Researcher: A tryptophan on one strand marks this site on the ribosomal silencing factor RsfS from Chloroflexota.

The target is: MWYHSFRPVSNRARRALLDSETLAQRAVDVLSDRKALDIALIDISKNATFTDYFVIATAQSPLQFNALAEYLESDLGPEGVDLRHKEGTPDSGWMLLDFGDIIVHIFSPEQRQYYRLEDLWGRTSPVVRFAD

The starting antibody Fv is: VH: QVQLVQSGAEVKKPGASVKVSCKASGYTFGSFVMHWVRQAPGQGLEWMGWIFPGLNDTNYAQKVQGRVTMTADTSTSTAYMDLRSLRSDDTAVYYCARLEPPLGMAVWGQGTTVTVSS VL: DIVMTQTPLSLSVTPGQPASISCKSSQSLVSSLGNTYLYWYLQKPGQPPQLLIYEASKRASGVPDRFSGSGSGTDFTLKISRVEAEDVGIYYCMQDLDLTATFGQGTKVEIK

Predicted complex (target, then binder):
Amino acid sequence: MWYHSFRPVSNRARRALLDSETLAQRAVDVLSDRKALDIALIDISKNATFTDYFVIATAQSPLQFNALAEYLESDLGPEGVDLRHKEGTPDSGWMLLDFGDIIVHIFSPEQRQYYRLEDLWGRTSPVVRFAD
Amino acid sequence: QVQLVQSGAEVKKPGASVKVSCKASGYTFGSFVMHWVRQAPGQGLEWMGWIFPGLNDTNYAQKVQGRVTMTADTSTSTAYMDLRSLRSDDTAVYYCARLEPPLGMAVWGQGTTVTVSS
Amino acid sequence: DIVMTQTPLSLSVTPGQPASISCKSSQSLVSSLGNTYLYWYLQKPGQPPQLLIYEASKRASGVPDRFSGSGSGTDFTLKISRVEAEDVGIYYCMQDLDLTATFGQGTKVEIK
Repeated sequence: MWYHSFRPVSNRARRALLDSETLAQRAVDVLSDRKALDIALIDISKNATFTDYFVIATAQSPLQFNALAEYLESDLGPEGVDLRHKEGTPDSGWMLLDFGDIIVHIFSPEQRQYYRLEDLWGRTSPVVRFAD
Repeated sequence: QVQLVQSGAEVKKPGASVKVSCKASGYTFGSFVMHWVRQAPGQGLEWMGWIFPGLNDTNYAQKVQGRVTMTADTSTSTAYMDLRSLRSDDTAVYYCARLEPPLGMAVWGQGTTVTVSS
Repeated sequence: DIVMTQTPLSLSVTPGQPASISCKSSQSLVSSLGNTYLYWYLQKPGQPPQLLIYEASKRASGVPDRFSGSGSGTDFTLKISRVEAEDVGIYYCMQDLDLTATFGQGTKVEIK
């Protein structure tokens, strides 16, 4: 699947803050640079108000889980985007990182198949998949 | 701490409707499936369906299809189960439960007793 | 629908003795990647169900190691190595393959 970026219209264009589309793309870039697999970006802003994007990726080991989470926090923190909520563990095969305007889900291959978030969201929201 | 707090007990007549609420806290409400499960007096657990609150996407058990509507309000982190055309065999305790990979239904509400009697 | 069948439906156990509960599913609960969507719950009197075991054999956080789950495919077992008074209640197996959950009938465990 070819890469596709969405650009929502910012209501605060004068502030030059990191908008949700840019934030989502930064998260995708971090995940891709660190060799996460099956990266999917889902724009849910038209259907939900609690966040704008889901970013979903697959980690192949507990070590990669930890690395991905650490790199996301360290890359987004200096931009003023604080982690609001973190849930799950590498050993459980699932982690959620809630950055507010985006929510990042990291799965093991088994939990990715089970939870099927992109199948749920793909019914009503555009899904952008990144080949790795 | 993840917590689910349900609305209080209800007494209804046959043919009426009931709407049970489940207020969630301690997690990102819109990102997790919420199951509804009921238990008639002296009986086992019966799955009624689920809602994915972020999309209001639902899947209902066949037995209650057509009589149930599950909704959610992400601004208040509250899920709702509306059961219509009540019958005496709908008398049960109704539970909400959050799906948490890989644990399944790990966190449950305290239950809401619904009594349907004439 | 996947039918879950528990046996026995009732157990009366002397404190400190073992208990064993069987659960059979009408079809395999194993995914193509080898994960098993089988769970055990305990419902103590007057309380909502609480998770004991997930993925057939993994204990949920805070669950004592006297509880163990085993099995694969369609045949599953919950064992309690030494039943304590606080273990009284109704035990349910549950599957949620494809997120459409079904429960066994329940096994009532009592102290005699």

How does it sit?

Modeller: VH F32 and VH P101 rest against that tryptophan, W94, while VL meets the helix around Y114. Antibody residues carry VH or VL, bare residues belong to the target, and numbering is sequential along each chain. All structures and outcomes here are computed, with nothing measured experimentally. Each step is compared with the template, the best design so far.

Researcher: What does VH G30I + VH P102S do, in CDR-H1 and CDR-H3?

Modeller: It gives a poorer predicted binder, so the start remains the template. There, VH G30 grazes F50 and VH P102 lies against S92. The variant cannot be placed reliably, so contacts cannot tell us which mutation matters.

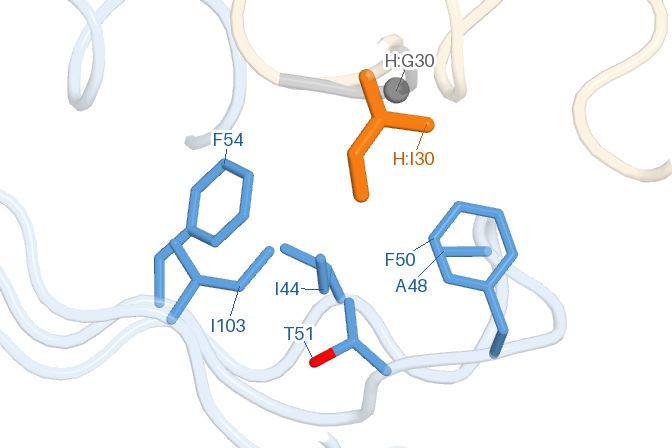
VH G30I near A48, F50, T51 and I103, with the old residue gray, the new one orange and target residues blue. These views use one predicted model apiece and draw its polar contacts as dashes; the text follows the consensus of the predictions, so the two can differ.

Researcher: And VH S31A + VH D57A, in CDR-H1 and CDR-H2?

Modeller: This is a better predicted binder and becomes the template. VH S31 only skims a largely hydrophobic patch, whereas alanine settles against I103. VH A57 gives up the aspartate's salt bridge to R123. Removing a hydroxyl from greasy surroundings plausibly helps, though neither mutation is tested alone.

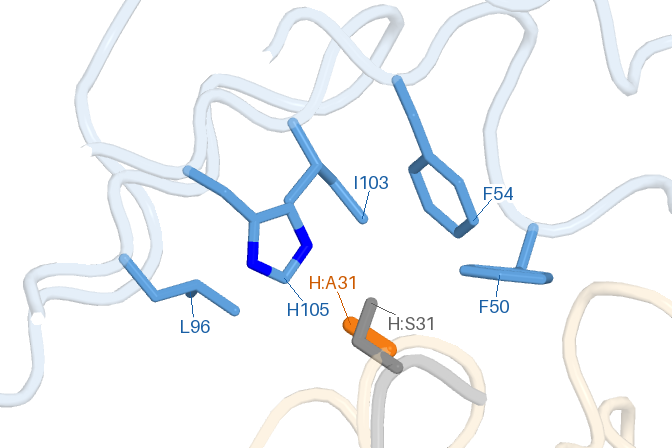
VH S31A beside F50, F54, L96, I103 and H105.

Researcher: What about VH G54E + VL L33D, in CDR-H2 and CDR-L1?

Modeller: The pair makes a poorer predicted binder and is dropped. VL L33 covers P109, E110 and Q113, but aspartate keeps no stable contact. The antibody docks differently, with VH E54 against W94 and L96, whereas the glycine lies near N47. Lost leucine packing and a charge beside nonpolar residues could both cost.

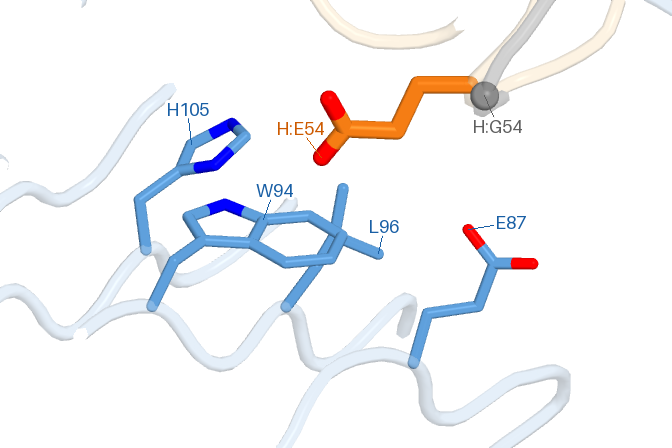
VH G54E near E87, W94, L96 and H105, with the old binder overlaid on the new pose.

Researcher: How does VH G30I + VH A57S fare?

Modeller: It yields a better predicted binder, and both mutations carry forward. Isoleucine reaches A48, T51 and I103, apparently filling space that glycine leaves empty. VH S57 just brushes L120 and T124. Nearby, VH T28 and framework VH T74 trade F50 for I103 and A48 respectively. The first step's setback may therefore reflect VH P102S, although the templates differ too.

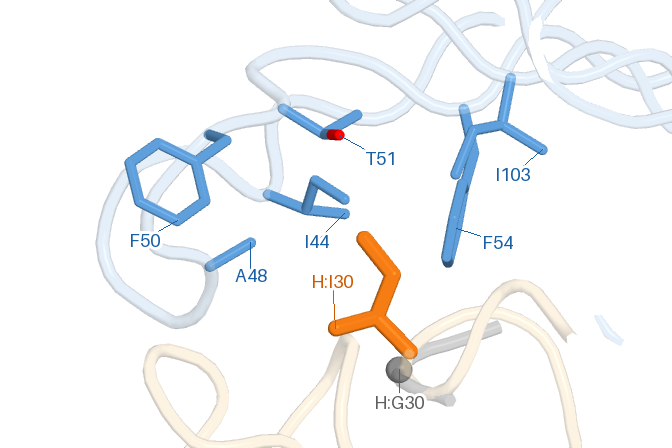
VH G30I among I44, A48, F50, T51, F54 and I103.

Researcher: What comes of VH Y27M + VH P101N, in CDR-H1 and CDR-H3?

Modeller: A poorer predicted binder, leaving the template as it is. Methionine loses the tyrosine's faint contacts with H85 and E87. VH P101 nestles against W94 and Y115, while asparagine, in a different pose, hydrogen-bonds to D119, R123 and the R116 backbone. Those bonds may not compensate for losing proline's fit against aromatic rings.

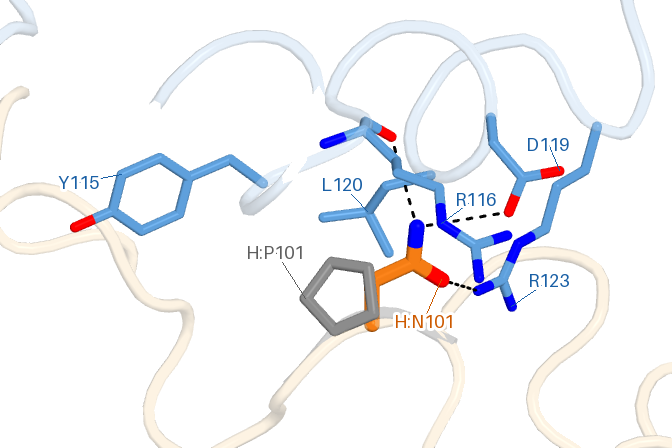
VH P101N near Y115, R116, D119 and R123, with the old binder overlaid on the new pose.

Researcher: And VH V33Y + VL D98G, in CDR-H1 and CDR-L3?

Modeller: That is a far better predicted binder, and the new template. VH V33 has no steady partner, but tyrosine lies against Y115, L117 and L120 and hydrogen-bonds to the Y115 backbone. The VH A31 backbone also gains a bond to Y115, while VH F52 reaches L117 and VH S57 meets L120. VL position 98 only grazes R116 either way. The contacts point to the tyrosine, without isolating it.

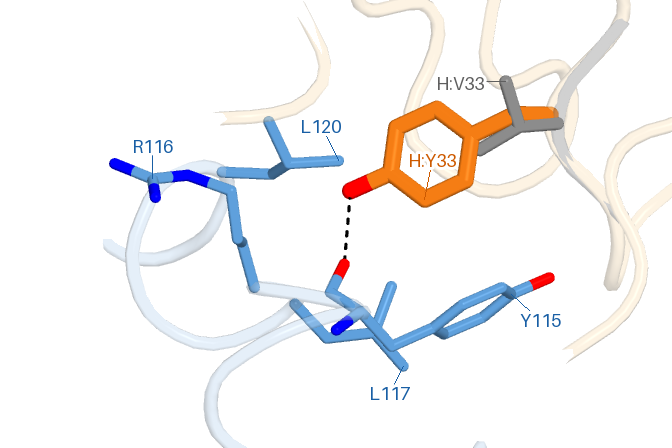
VH V33Y beside Y115, R116, L117 and L120.

Researcher: What happens with VH Y27F + VL L99I, in those same loops?

Modeller: Predicted binding is about level, so the template stays. Phenylalanine skims H85 and E87 as tyrosine does, and isoleucine keeps leucine's contacts with Y114 and R116. Both mutations largely preserve size and character. Added contacts from VH G54 to N47 and VH L55 to F54 bring no evident advantage.

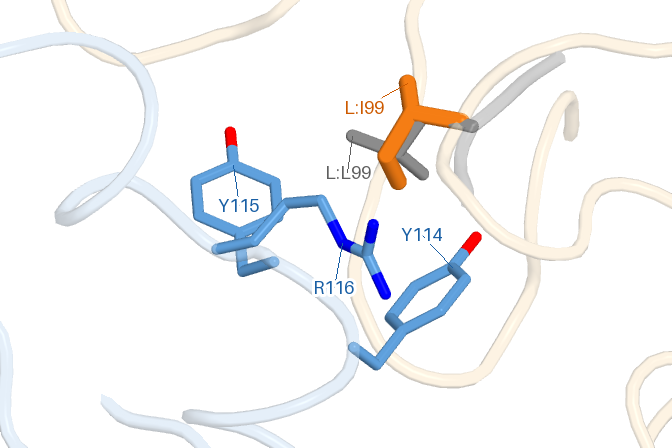
VL L99I beside Y114, Y115 and R116.

Researcher: How about VH T28I + VL G98D?

Modeller: The result is a far poorer predicted binder, which is set aside. VH T28 touches I103 and hydrogen-bonds to the target's D98, using a hydroxyl that isoleucine lacks. The VL mutation restores the starting aspartate near R116. Either could contribute, and there is no trustworthy pose to separate them.

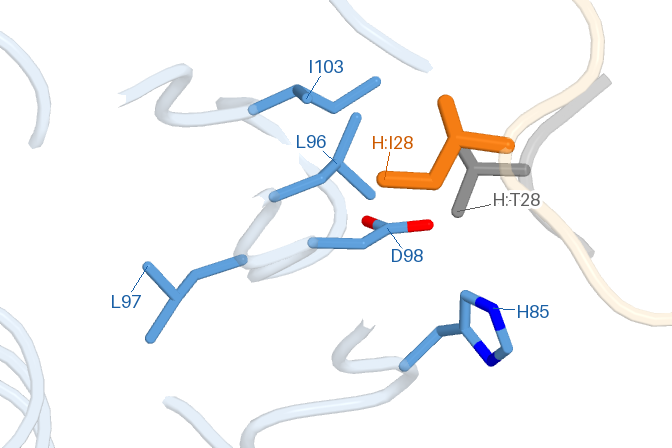
VH T28I near the target's H85, D98 and I103, with the variant overlaid on the template's pose.

Researcher: And VH Y27K + VH F52E?

Modeller: Also a far poorer predicted binder, so neither is kept. VH Y27 has little contact, but VH F52, in CDR-H2, sits among F54, Y115, L117 and L120. A carboxylate would probably be costly to bury there, though the variant's placement is too uncertain to show it.

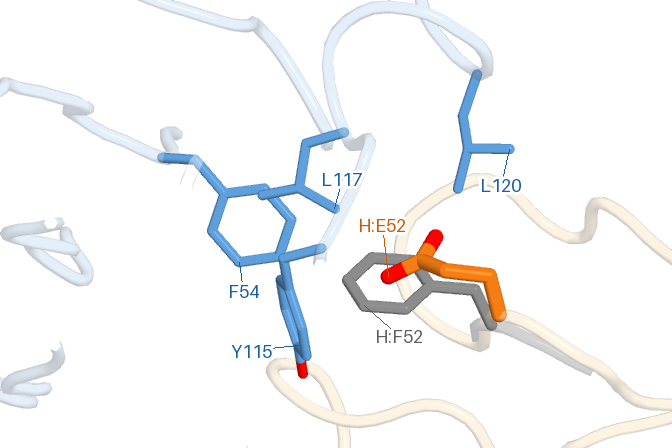
VH F52E among F54, Y115, L117 and L120, with the variant overlaid on the template's pose.

Researcher: Where does VH G54L + VL Y37N lead?

Modeller: To a much poorer predicted binder, and the template stands. Leucine rests on F54, which glycine only brushes, but asparagine in CDR-L1 loses the tyrosine's contact with Y114. VH I30 also leaves A48 and T51, and VH S57 leaves L120. Lost aromatic packing, displacement by the larger leucine, or both may be responsible.

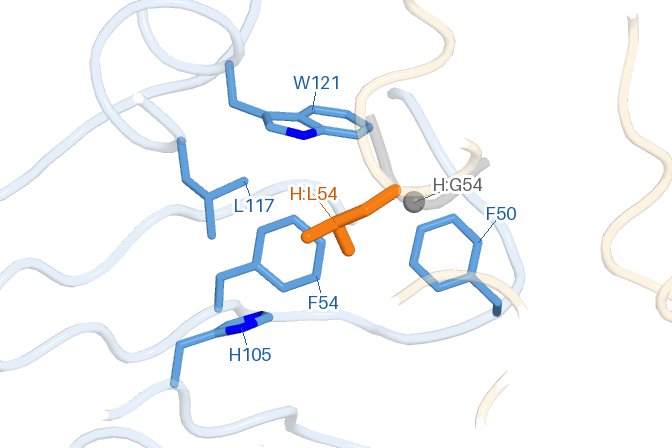
VH G54L near F50, F54, L117 and W121, with the old binder overlaid on the new pose.

Researcher: What does VH N56D + VH P102E give?

Modeller: A far poorer predicted binder, which is not retained. Aspartate loosens the asparagine's contact with N47, while glutamate still meets S92 as proline does. VH S57 loses L120, and framework VH S75 loses its hold on T49. Added negative charge or a floppier CDR-H3 might matter, but the local contacts hardly explain so large a drop.

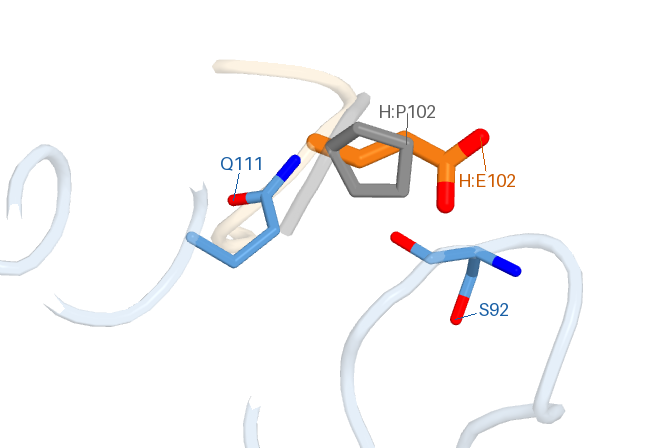
VH P102E beside S92 and Q111.

Researcher: And VH A31V + VH Y33D, both in CDR-H1?

Modeller: This variant is a much poorer predicted binder and is discarded. VH A31 fits against F54, where valine may be too bulky, and aspartate is ill suited to replace a ring lying across Y115, L117 and L120. Both explanations are inferences from the template, since no dependable pose emerges.

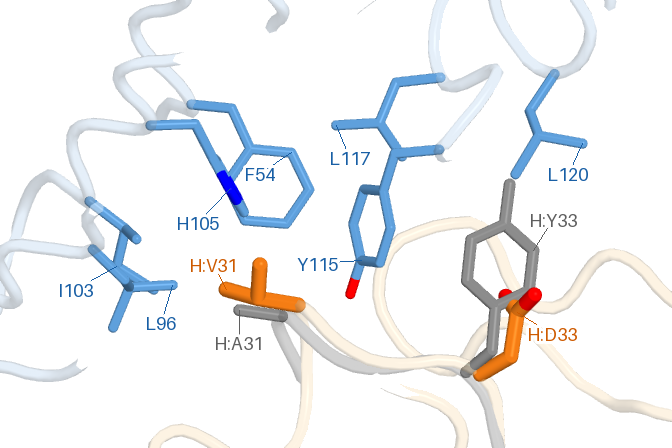
VH A31V + VH Y33D near F54, I103, Y115, L117 and L120, with the variant overlaid on the template's pose.

Researcher: How does VH Y33L + VH P101F compare?

Modeller: It is a far poorer predicted binder, so the template holds. Leucine cannot supply the tyrosine's hydrogen bond, and phenylalanine may crowd the space proline occupies among W94, Y114 and Y115. With the docking uncertain, the new contacts are unknown.

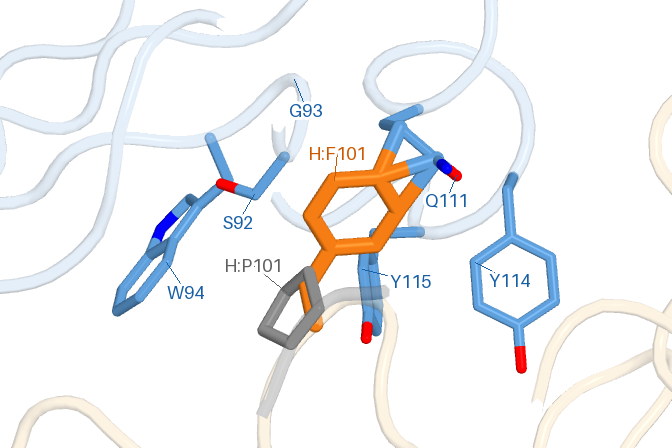
VH P101F near S92, W94, Y114 and Y115.

Researcher: What about VH Y33L + VL S31N?

Modeller: These too make a far poorer predicted binder and are left behind. VH L33 finds no steady contact, and the bond from VH A31 to Y115 disappears. In CDR-L1, VL N31 merely brushes Q113, to which serine hydrogen-bonds. A few contacts form elsewhere, including VL L99 with Y115. Like valine, leucine seems unable to do the tyrosine's job, although the VL mutation may share the cost.

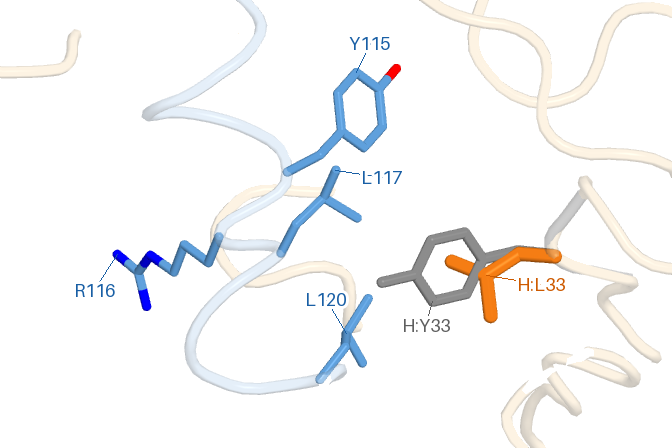
VH Y33L beside Y115, R116, L117 and L120.

Researcher: Which design comes out best overall?

Modeller: The one carrying VH G30I + VH S31A + VH V33Y + VH D57S + VL D98G. It is a far better predicted binder than the start, with a confidently modelled interface.

Its sequence is: VH: QVQLVQSGAEVKKPGASVKVSCKASGYTFIAFYMHWVRQAPGQGLEWMGWIFPGLNSTNYAQKVQGRVTMTADTSTSTAYMDLRSLRSDDTAVYYCARLEPPLGMAVWGQGTTVTVSS VL: DIVMTQTPLSLSVTPGQPASISCKSSQSLVSSLGNTYLYWYLQKPGQPPQLLIYEASKRASGVPDRFSGSGSGTDFTLKISRVEAEDVGIYYCMQDLGLTATFGQGTKVEIK

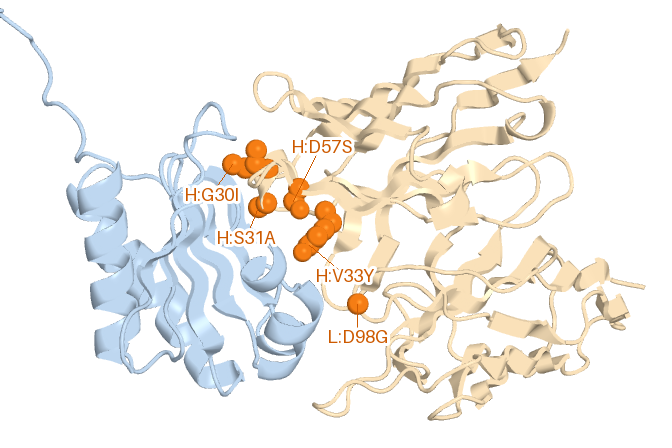
The final complex, with the target pale blue, the binder pale orange and side chains that differ from the start as orange spheres.

Researcher: So what does this target want from a binder?

Modeller: The predictions favor aromatic rings against Y115, L117 and L120: VH F52, and VH Y33 with its bond to the target backbone. Around I103 and F54 they favor nonpolar VH I30 and small VH A31, with VH T28 offering a hydroxyl to the target's D98. VH F32 and VH P101 cover W94, and VH P102 meets S92. Along the helix, VL L33 and VL Y37 provide packing, and VL S31 a hydrogen bond.

Conservative changes appear tolerated at VH position 27 and VL position 99. The predictions argue against putting acids on the hydrophobic patches, enlarging VH G54 or replacing the CDR-H3 prolines. Because the mutations come in pairs, each preference at a single position remains an inference.